Shaping a nanobody against a bacterial N-acetyltransferase domain

The target is a bacterial protein containing an N-acetyltransferase domain. Its sequence: MSPKTREAAEKGLPNALFTVTLYDKDRLIGMGRVIGDGGTVFQIVDIAVLKSYQGQGYGSLIMEHIMQYIKGVAVESTYVSLIADYPADKLYTKFGFIPTEPDSGGMYIKY

The starting nanobody: EVQLQASGGGLVQAGGSLRLSCAASGSGINIIIPAWYRQSPGKERELVAKSYGVITYYADSVKGRFTISNDAAKNTVDLQMNSLKPEDTAVYYCNAILLKYSGGSVELKLVWGQGTQVTVSS

Backbone model:
Amino acid sequence: MSPKTREAAEKGLPNALFTVTLYDKDRLIGMGRVIGDGGTVFQIVDIAVLKSYQGQGYGSLIMEHIMQYIKGVAVESTYVSLIADYPADKLYTKFGFIPTEPDSGGMYIKY
Amino acid sequence: EVQLQASGGGLVQAGGSLRLSCAASGSGINIIIPAWYRQSPGKERELVAKSYGVITYYADSVKGRFTISNDAAKNTVDLQMNSLKPEDTAVYYCNAILLKYSGGSVELKLVWGQGTQVTVSS
Repeated sequence: MSPKTREAAEKGLPNALFTVTLYDKDRLIGMGRVIGDGGTVFQIVDIAVLKSYQGQGYGSLIMEHIMQYIKGVAVESTYVSLIADYPADKLYTKFGFIPTEPDSGGMYIKY
Repeated sequence: EVQLQASGGGLVQAGGSLRLSCAASGSGINIIIPAWYRQSPGKERELVAKSYGVITYYADSVKGRFTISNDAAKNTVDLQMNSLKPEDTAVYYCNAILLKYSGGSVELKLVWGQGTQVTVSS
């Protein structure tokens, strides 16, 4: 177990606005989370499907529920973002997400 | 523990019909993305029908004869099987994604039902 992963998870998960989980029996095989301030900005994070379960539409299923949540709470000027790892960007394009390039780009620091 | 219950199997003459039903046990549970599979002795389990909402898949061997449908009031998914052939003899299994709302989250669970035997005599 990574101490960094467990410690960060214990601090962060209670503060998610919305979480989707997908189980096969007791095994967590997919998930997605929404964080943000509940009004002006939202970020979709932790979209994941275990490799052996990929290719069966589960990523789209998770995104459908996330987008249903966001559409239910979004108001005028709400901004929703995510960081798309290639080639997963094709999944997000289906739901209307648009690259910010060339007007802007993503930036990160990893601890 | 949430389970799927499949029923409606039995013995039928060729040309006949059967209706299989698959129900989720438990309260507050919705069936989404239901599917029916079948397995004949000595063969691998094959997908027969799967509903993705407005889009429905059917195996070529059953197109025009089988219909998957959903009864939201009973929280069941059914497979209507018409014009049955001896080749349709198999154990039929349902699976689905079960959805449970839980305050600020959605839990999705992939669940398989027990099999129900369908036997078509010539």

The site comprises a target strand running from Phe18 to Asp24, nearby Lys25 and Ile29, and a helix-and-loop surface from Tyr53 to His65. The binder's CDR3 lies along the strand, pairing backbone to backbone, while its Ile33 and Ile97 meet target Leu61. Numbering is sequential along each chain and follows no antibody scheme.

Every structure here, and every gain, loss or tie, is a computational estimate rather than a measurement. Each candidate is a mutation of the incumbent, the best design so far, and is compared with it.

Binder Glu107 rests against target Tyr23. If we introduce p.Glu107Tyr, does predicted binding go down?

Result: No, it holds steady, and the incumbent stays. The tyrosine leaves target Tyr23 and only grazes Thr21, suggesting that this side chain contributes little.

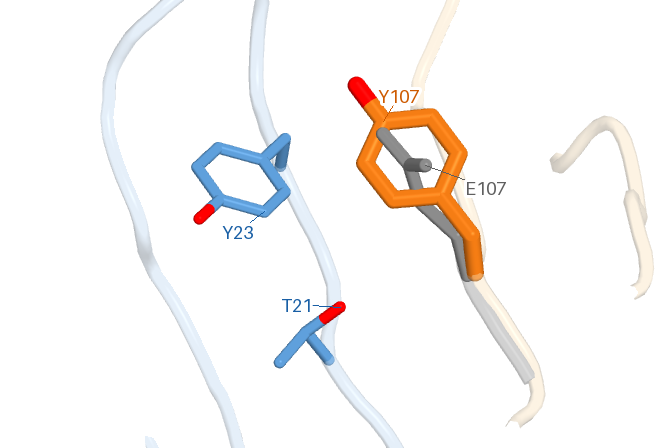
Close-up of p.Glu107Tyr with target Thr21 and Tyr23, showing the old side chain in gray, the new one in orange and target residues in blue. Dashes in these pictures mark polar contacts in a single prediction; a bond that most other predictions lack is treated as absent in the text.

Binder Leu110 forms a backbone hydrogen bond with target Tyr23. Might p.Leu110Tyr be expected to bind more poorly?

Result: Yes, much poorer binding is expected, and the candidate is dropped. No reliable pose emerges. Perhaps the ring is too bulky to fit while the backbones stay paired.

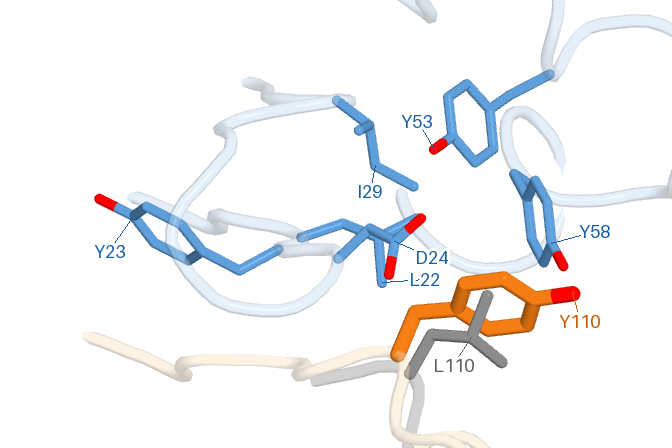
Close-up of p.Leu110Tyr with target Tyr23, Asp24, Tyr53 and Tyr58.

Take the same leucine, paired with target Tyr23. The claim is that p.Leu110Asn and the incumbent bind about equally. True or false?

Result: True, as modelled, so leucine stays. Asparagine keeps the pairing, extends it to target Lys25 and hydrogen-bonds to Asp24. A compact polar residue apparently fits, though its new bonds bring no net gain.

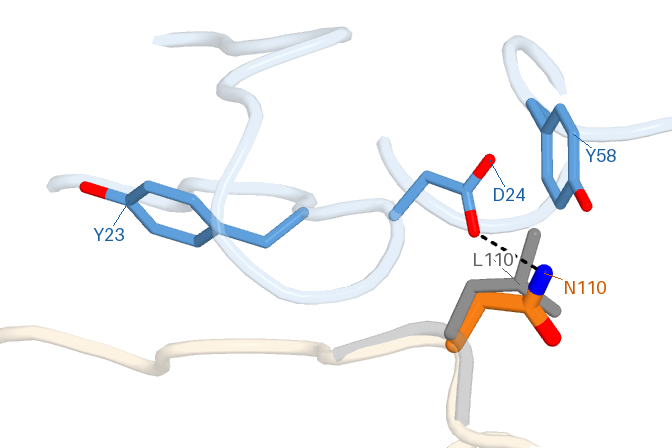
Close-up of p.Leu110Asn with target Tyr23, Asp24 and Tyr58.

Binder Tyr101, in CDR3, has no lasting contact with the target. If you tried p.Tyr101Arg, what would you anticipate?

Result: A predicted improvement, making this the incumbent. Arginine makes no lasting contact either. Nearby, binder Ser105 takes over from Gly104 in bonding to the backbone of target Thr19, and binder Val106 reaches target Val20. The loop may settle differently, but the contacts do not establish a cause.

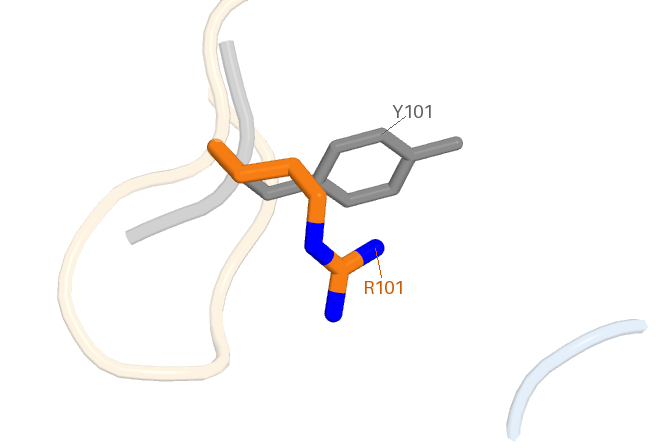
Close-up of p.Tyr101Arg, with no target residue near enough to be drawn.

In this incumbent, binder Leu110 touches target Tyr53 and Tyr58 besides pairing with Tyr23. If we introduce p.Leu110Asn now, does predicted binding go down?

Result: No, it holds steady, and leucine remains. Asparagine again bonds to target Asp24 and Lys25, and binder Lys109 forms a salt bridge with target Asp26. These gains may simply offset the lost contact with Tyr53 and Tyr58.

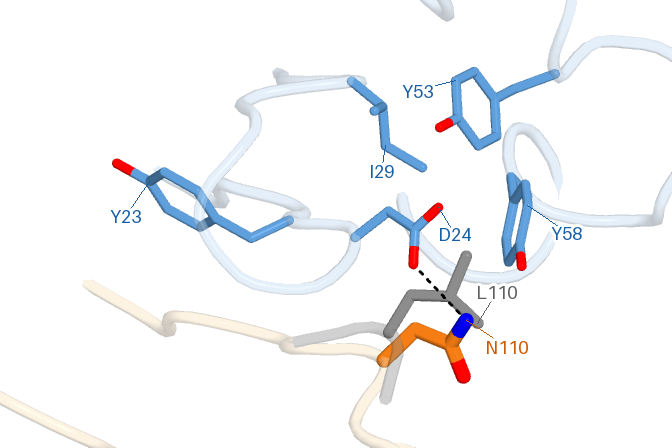
Close-up of p.Leu110Asn with target Tyr23, Asp24, Ile29, Tyr53 and Tyr58.

Binder Leu108 nestles among target Val20, Leu22, Leu61 and His65, its backbone paired with Thr21 and Tyr23. Might p.Leu108Ser be expected to bind more poorly?

Result: Yes, far poorer binding is expected, and it is discarded. The complex cannot be placed with confidence. Small, polar serine probably leaves this greasy hollow between strand and helix unfilled.

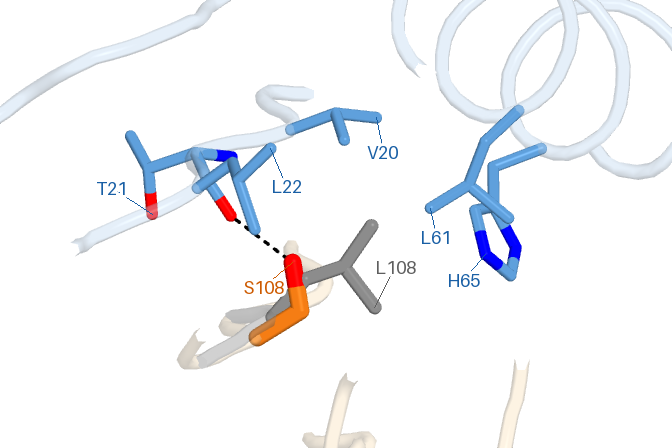
Close-up of p.Leu108Ser with target Val20, Leu22, Leu61 and His65.

Binder Ile97 leans on target Leu61. The claim is that p.Ile97Phe binds about as well as the incumbent. True or false?

Result: False; it is predicted to bind worse, so isoleucine stays. The ring adds contact with target Leu22, Ile29 and Tyr58, but binder Val106 and Leu108 lose touch with target Val20. The extra bulk may lever CDR3 out of position.

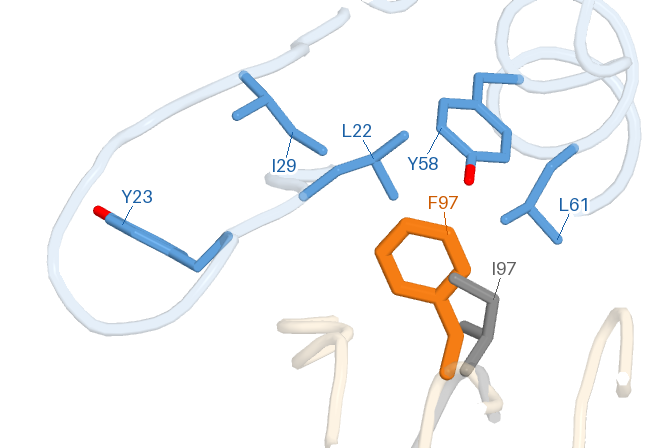
Close-up of p.Ile97Phe with target Leu22, Ile29, Tyr58 and Leu61.

Binder Ser105 lies against target Thr19 and hydrogen-bonds to its backbone. What would you anticipate from p.Ser105Tyr?

Result: Essentially no predicted change, and serine is kept. Tyrosine lies across target Thr19 and Thr21, hydrogen-bonding to the latter, while binder Gly104 resumes its pairing with Thr19. This looks like an even exchange.

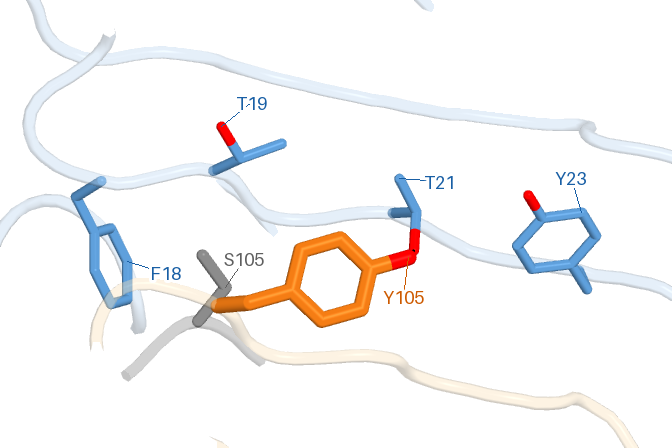
Close-up of p.Ser105Tyr with target Phe18, Thr19, Thr21 and Tyr23.

Binder Lys109 only brushes target Leu22, Tyr23 and Lys25. If we introduce p.Lys109Arg, does predicted binding go down?

Result: No, it goes up, and this becomes the incumbent. Arginine settles against target Tyr23 and hydrogen-bonds to the backbone of Lys25. Its flat tip, rich in hydrogen-bond donors, plausibly serves both purposes better than lysine's amine.

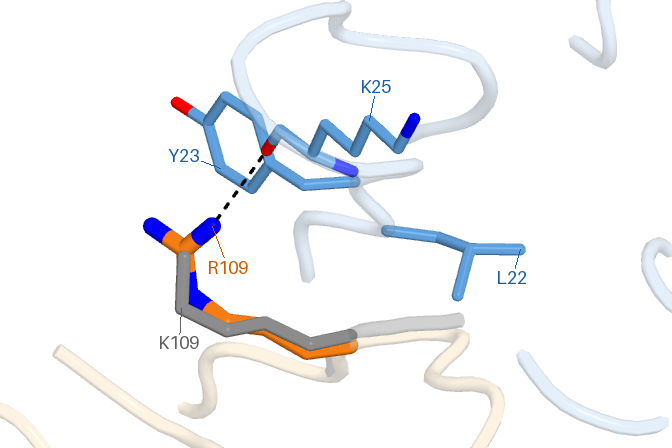
Close-up of p.Lys109Arg with target Leu22, Tyr23 and Lys25.

Return to binder Ile97, against target Leu61. Might p.Ile97Ser be expected to bind more poorly?

Result: Yes, much poorer binding is expected, with no trustworthy pose, and isoleucine stays. Serine presumably removes needed hydrophobic contact. Since phenylalanine also fares worse, a medium-sized nonpolar residue seems to fit best.

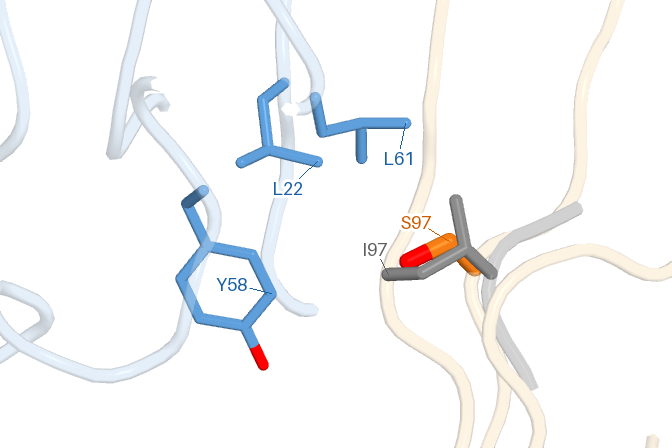
Close-up of p.Ile97Ser with target Leu22, Tyr58 and Leu61.

Binder Leu99 is only lightly in touch with target His65. The claim is that p.Leu99Tyr and the incumbent bind about equally. True or false?

Result: False; computed binding is worse, and the mutation is dropped. Tyrosine meets target His65 more fully, but binder Ser105 loses its hold on target Thr19. Accommodating the ring may disturb that end of the paired strand.

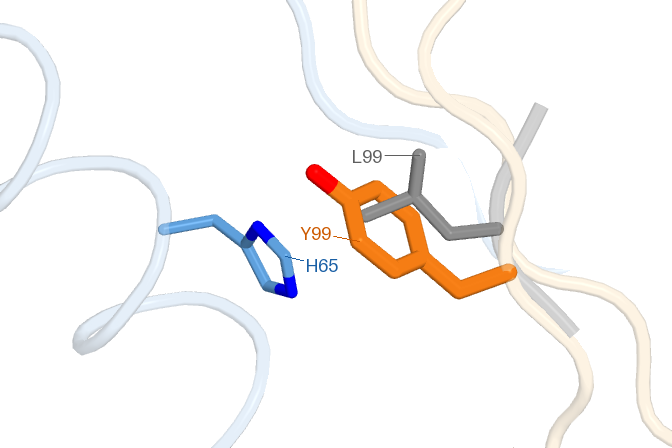
Close-up of p.Leu99Tyr with target His65.

Binder Leu108 occupies the hollow formed by target Val20, Leu22, Leu61 and His65. What would you anticipate from p.Leu108Phe?

Result: Essentially no change in modelled binding, so the incumbent stands. Phenylalanine keeps the same partners and backbone bonds. The hollow evidently has room for a nonpolar ring.

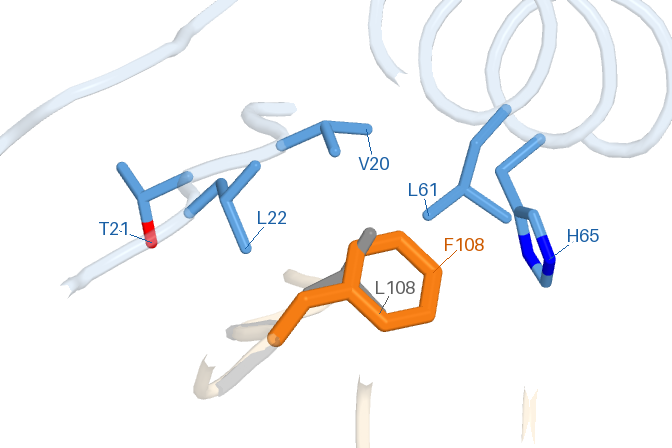
Close-up of p.Leu108Phe with target Val20, Leu22, Leu61 and His65.

Stay with that leucine in the same hollow. If we introduce p.Leu108His, does predicted binding go down?

Result: Yes, it drops sharply, and the candidate is set aside. No dependable pose is found. Because phenylalanine fits, size is an unlikely culprit; burying histidine's polar ring among nonpolar side chains is probably costly.

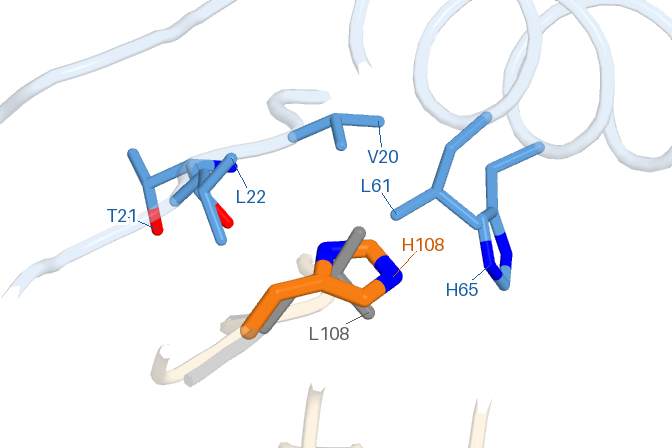
Close-up of p.Leu108His with target Val20, Leu22, Leu61 and His65.

Binder Ile32, in CDR1, just skims target Leu61 and His65. Might p.Ile32His be expected to bind more poorly?

Result: No; it should bind better by prediction, and it becomes the incumbent. Histidine sits against target Leu61, binder Ile33 gains contact with target Gly57 and Tyr58, and binder Lys50 hydrogen-bonds to target Gln56. The ring may help seat CDR1 and CDR2 against the helix and its adjoining loop.

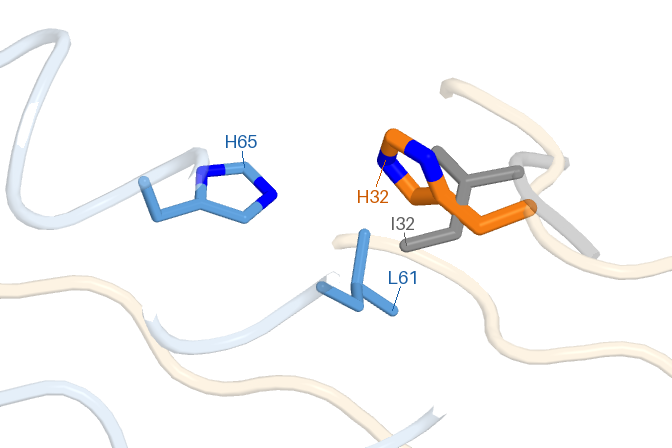
Close-up of p.Ile32His with target Leu61 and His65, the old binder laid onto the new pose.

Binder His32 now rests on target Leu61. The claim is that p.His32Thr binds about as well as the incumbent. True or false?

Result: False; weaker binding is predicted, so histidine stays. Threonine scarcely reaches target Leu61. Like isoleucine, it branches close to the backbone and may lack the reach and flat face of the ring.

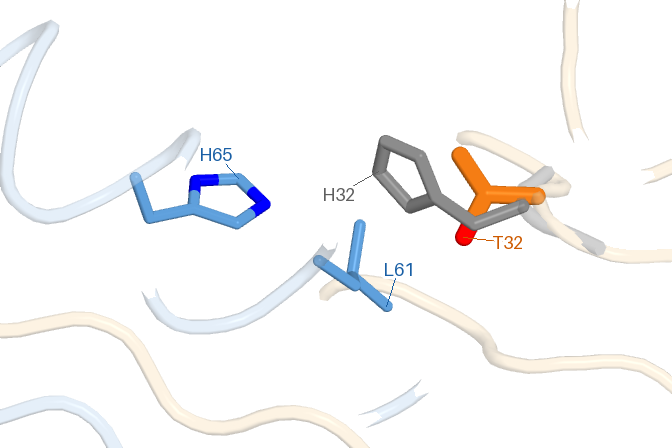
Close-up of p.His32Thr with target Leu61 and His65.

In the present incumbent, binder Leu99 lies against target His65. What would you anticipate from p.Leu99Ile?

Result: A predicted decline, and leucine is retained. Isoleucine still touches target His65, so the contacts offer no explanation. Together with the tyrosine candidate, this suggests a position sensitive to shape.

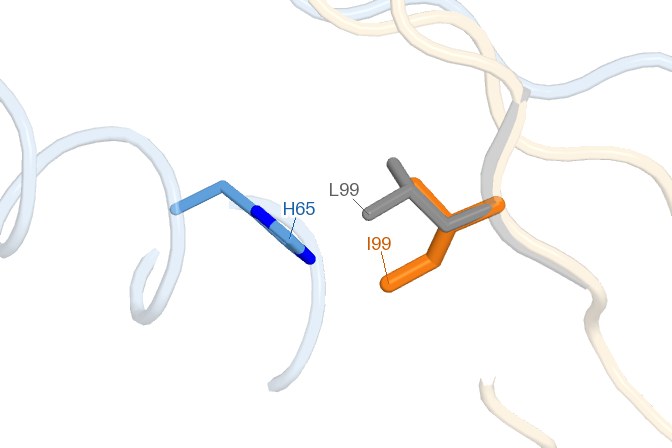
Close-up of p.Leu99Ile with target His65.

Binder Arg109 lies against target Tyr23 and bonds to the backbone of Lys25. If we introduce p.Arg109Gln, does predicted binding go down?

Result: No, it holds steady, and arginine stays. Glutamine keeps both interactions and also bonds to the backbone of target Tyr23. Since neutral glutamine matches arginine while lysine falls short, hydrogen-bond geometry probably matters more than charge.

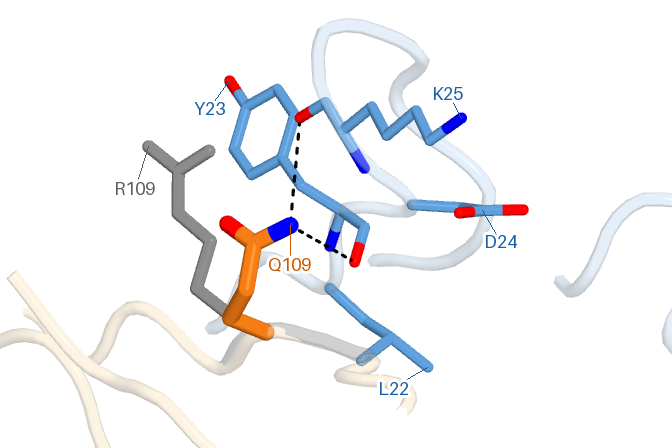
Close-up of p.Arg109Gln with target Tyr23, Asp24 and Lys25.

Binder Leu108 still contacts target Val20, Leu22, Leu61 and His65. Might p.Leu108Tyr be expected to bind more poorly?

Result: No; predicted binding is similar, and leucine remains. Tyrosine preserves those contacts and the backbone pairing, and adds a hydrogen bond to target His65. Its largely nonpolar ring seems to fill the hollow while its hydroxyl finds a partner.

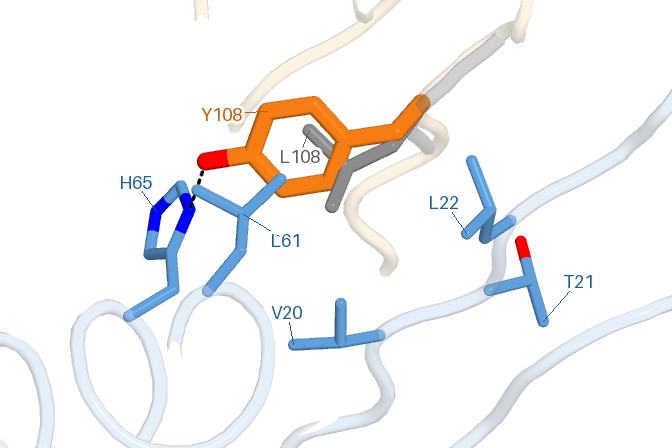
Close-up of p.Leu108Tyr with target Val20, Leu22, Leu61 and His65.

The best design overall carries p.Ile32His/p.Tyr101Arg/p.Lys109Arg. It is predicted to bind far better than the starting nanobody, with moderate confidence in the modelled interface. Its sequence: EVQLQASGGGLVQAGGSLRLSCAASGSGINIHIPAWYRQSPGKERELVAKSYGVITYYADSVKGRFTISNDAAKNTVDLQMNSLKPEDTAVYYCNAILLKRSGGSVELRLVWGQGTQVTVSS

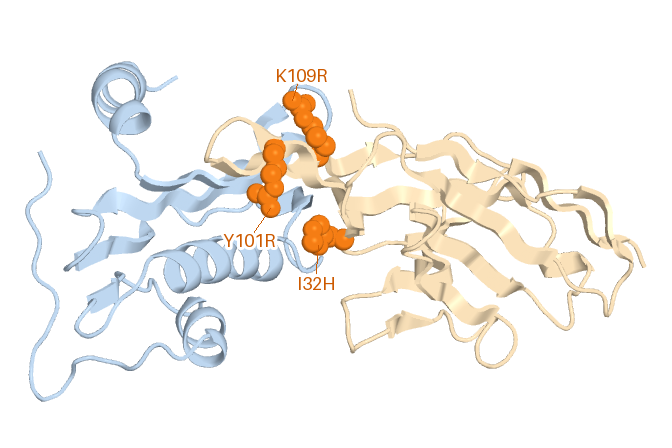
The whole final complex, with the target in pale blue, the binder in pale orange and side chains that differ from the start as orange spheres.

What, then, does this target want? The predictions favor a CDR3 that pairs through binder Val106, Leu108 and Leu110 with the backbone of target Thr19, Thr21 and Tyr23. Beside that pairing they favor a hydrophobic core: leucine, phenylalanine or tyrosine at binder position 108, and isoleucine at 97 against target Leu22, Tyr58 and Leu61.

Around the core, they favor binder histidine at 32 against target Leu61, leucine at 99 against target His65, and arginine or glutamine at 109 to meet target Tyr23 and the Lys25 backbone. Arginine at binder position 101 helps for reasons that remain unclear. Position 110 accepts leucine or asparagine, and 105 and 107 each tolerate tyrosine.

In the binder, the predictions argue most strongly against serine at 97 or 108, histidine at 108 and tyrosine at 110. They also disfavor phenylalanine at 97, tyrosine or isoleucine at 99, and threonine in place of histidine at 32. Added contacts alone do not earn a better prediction, particularly when the paired CDR3 strand loses some of its own.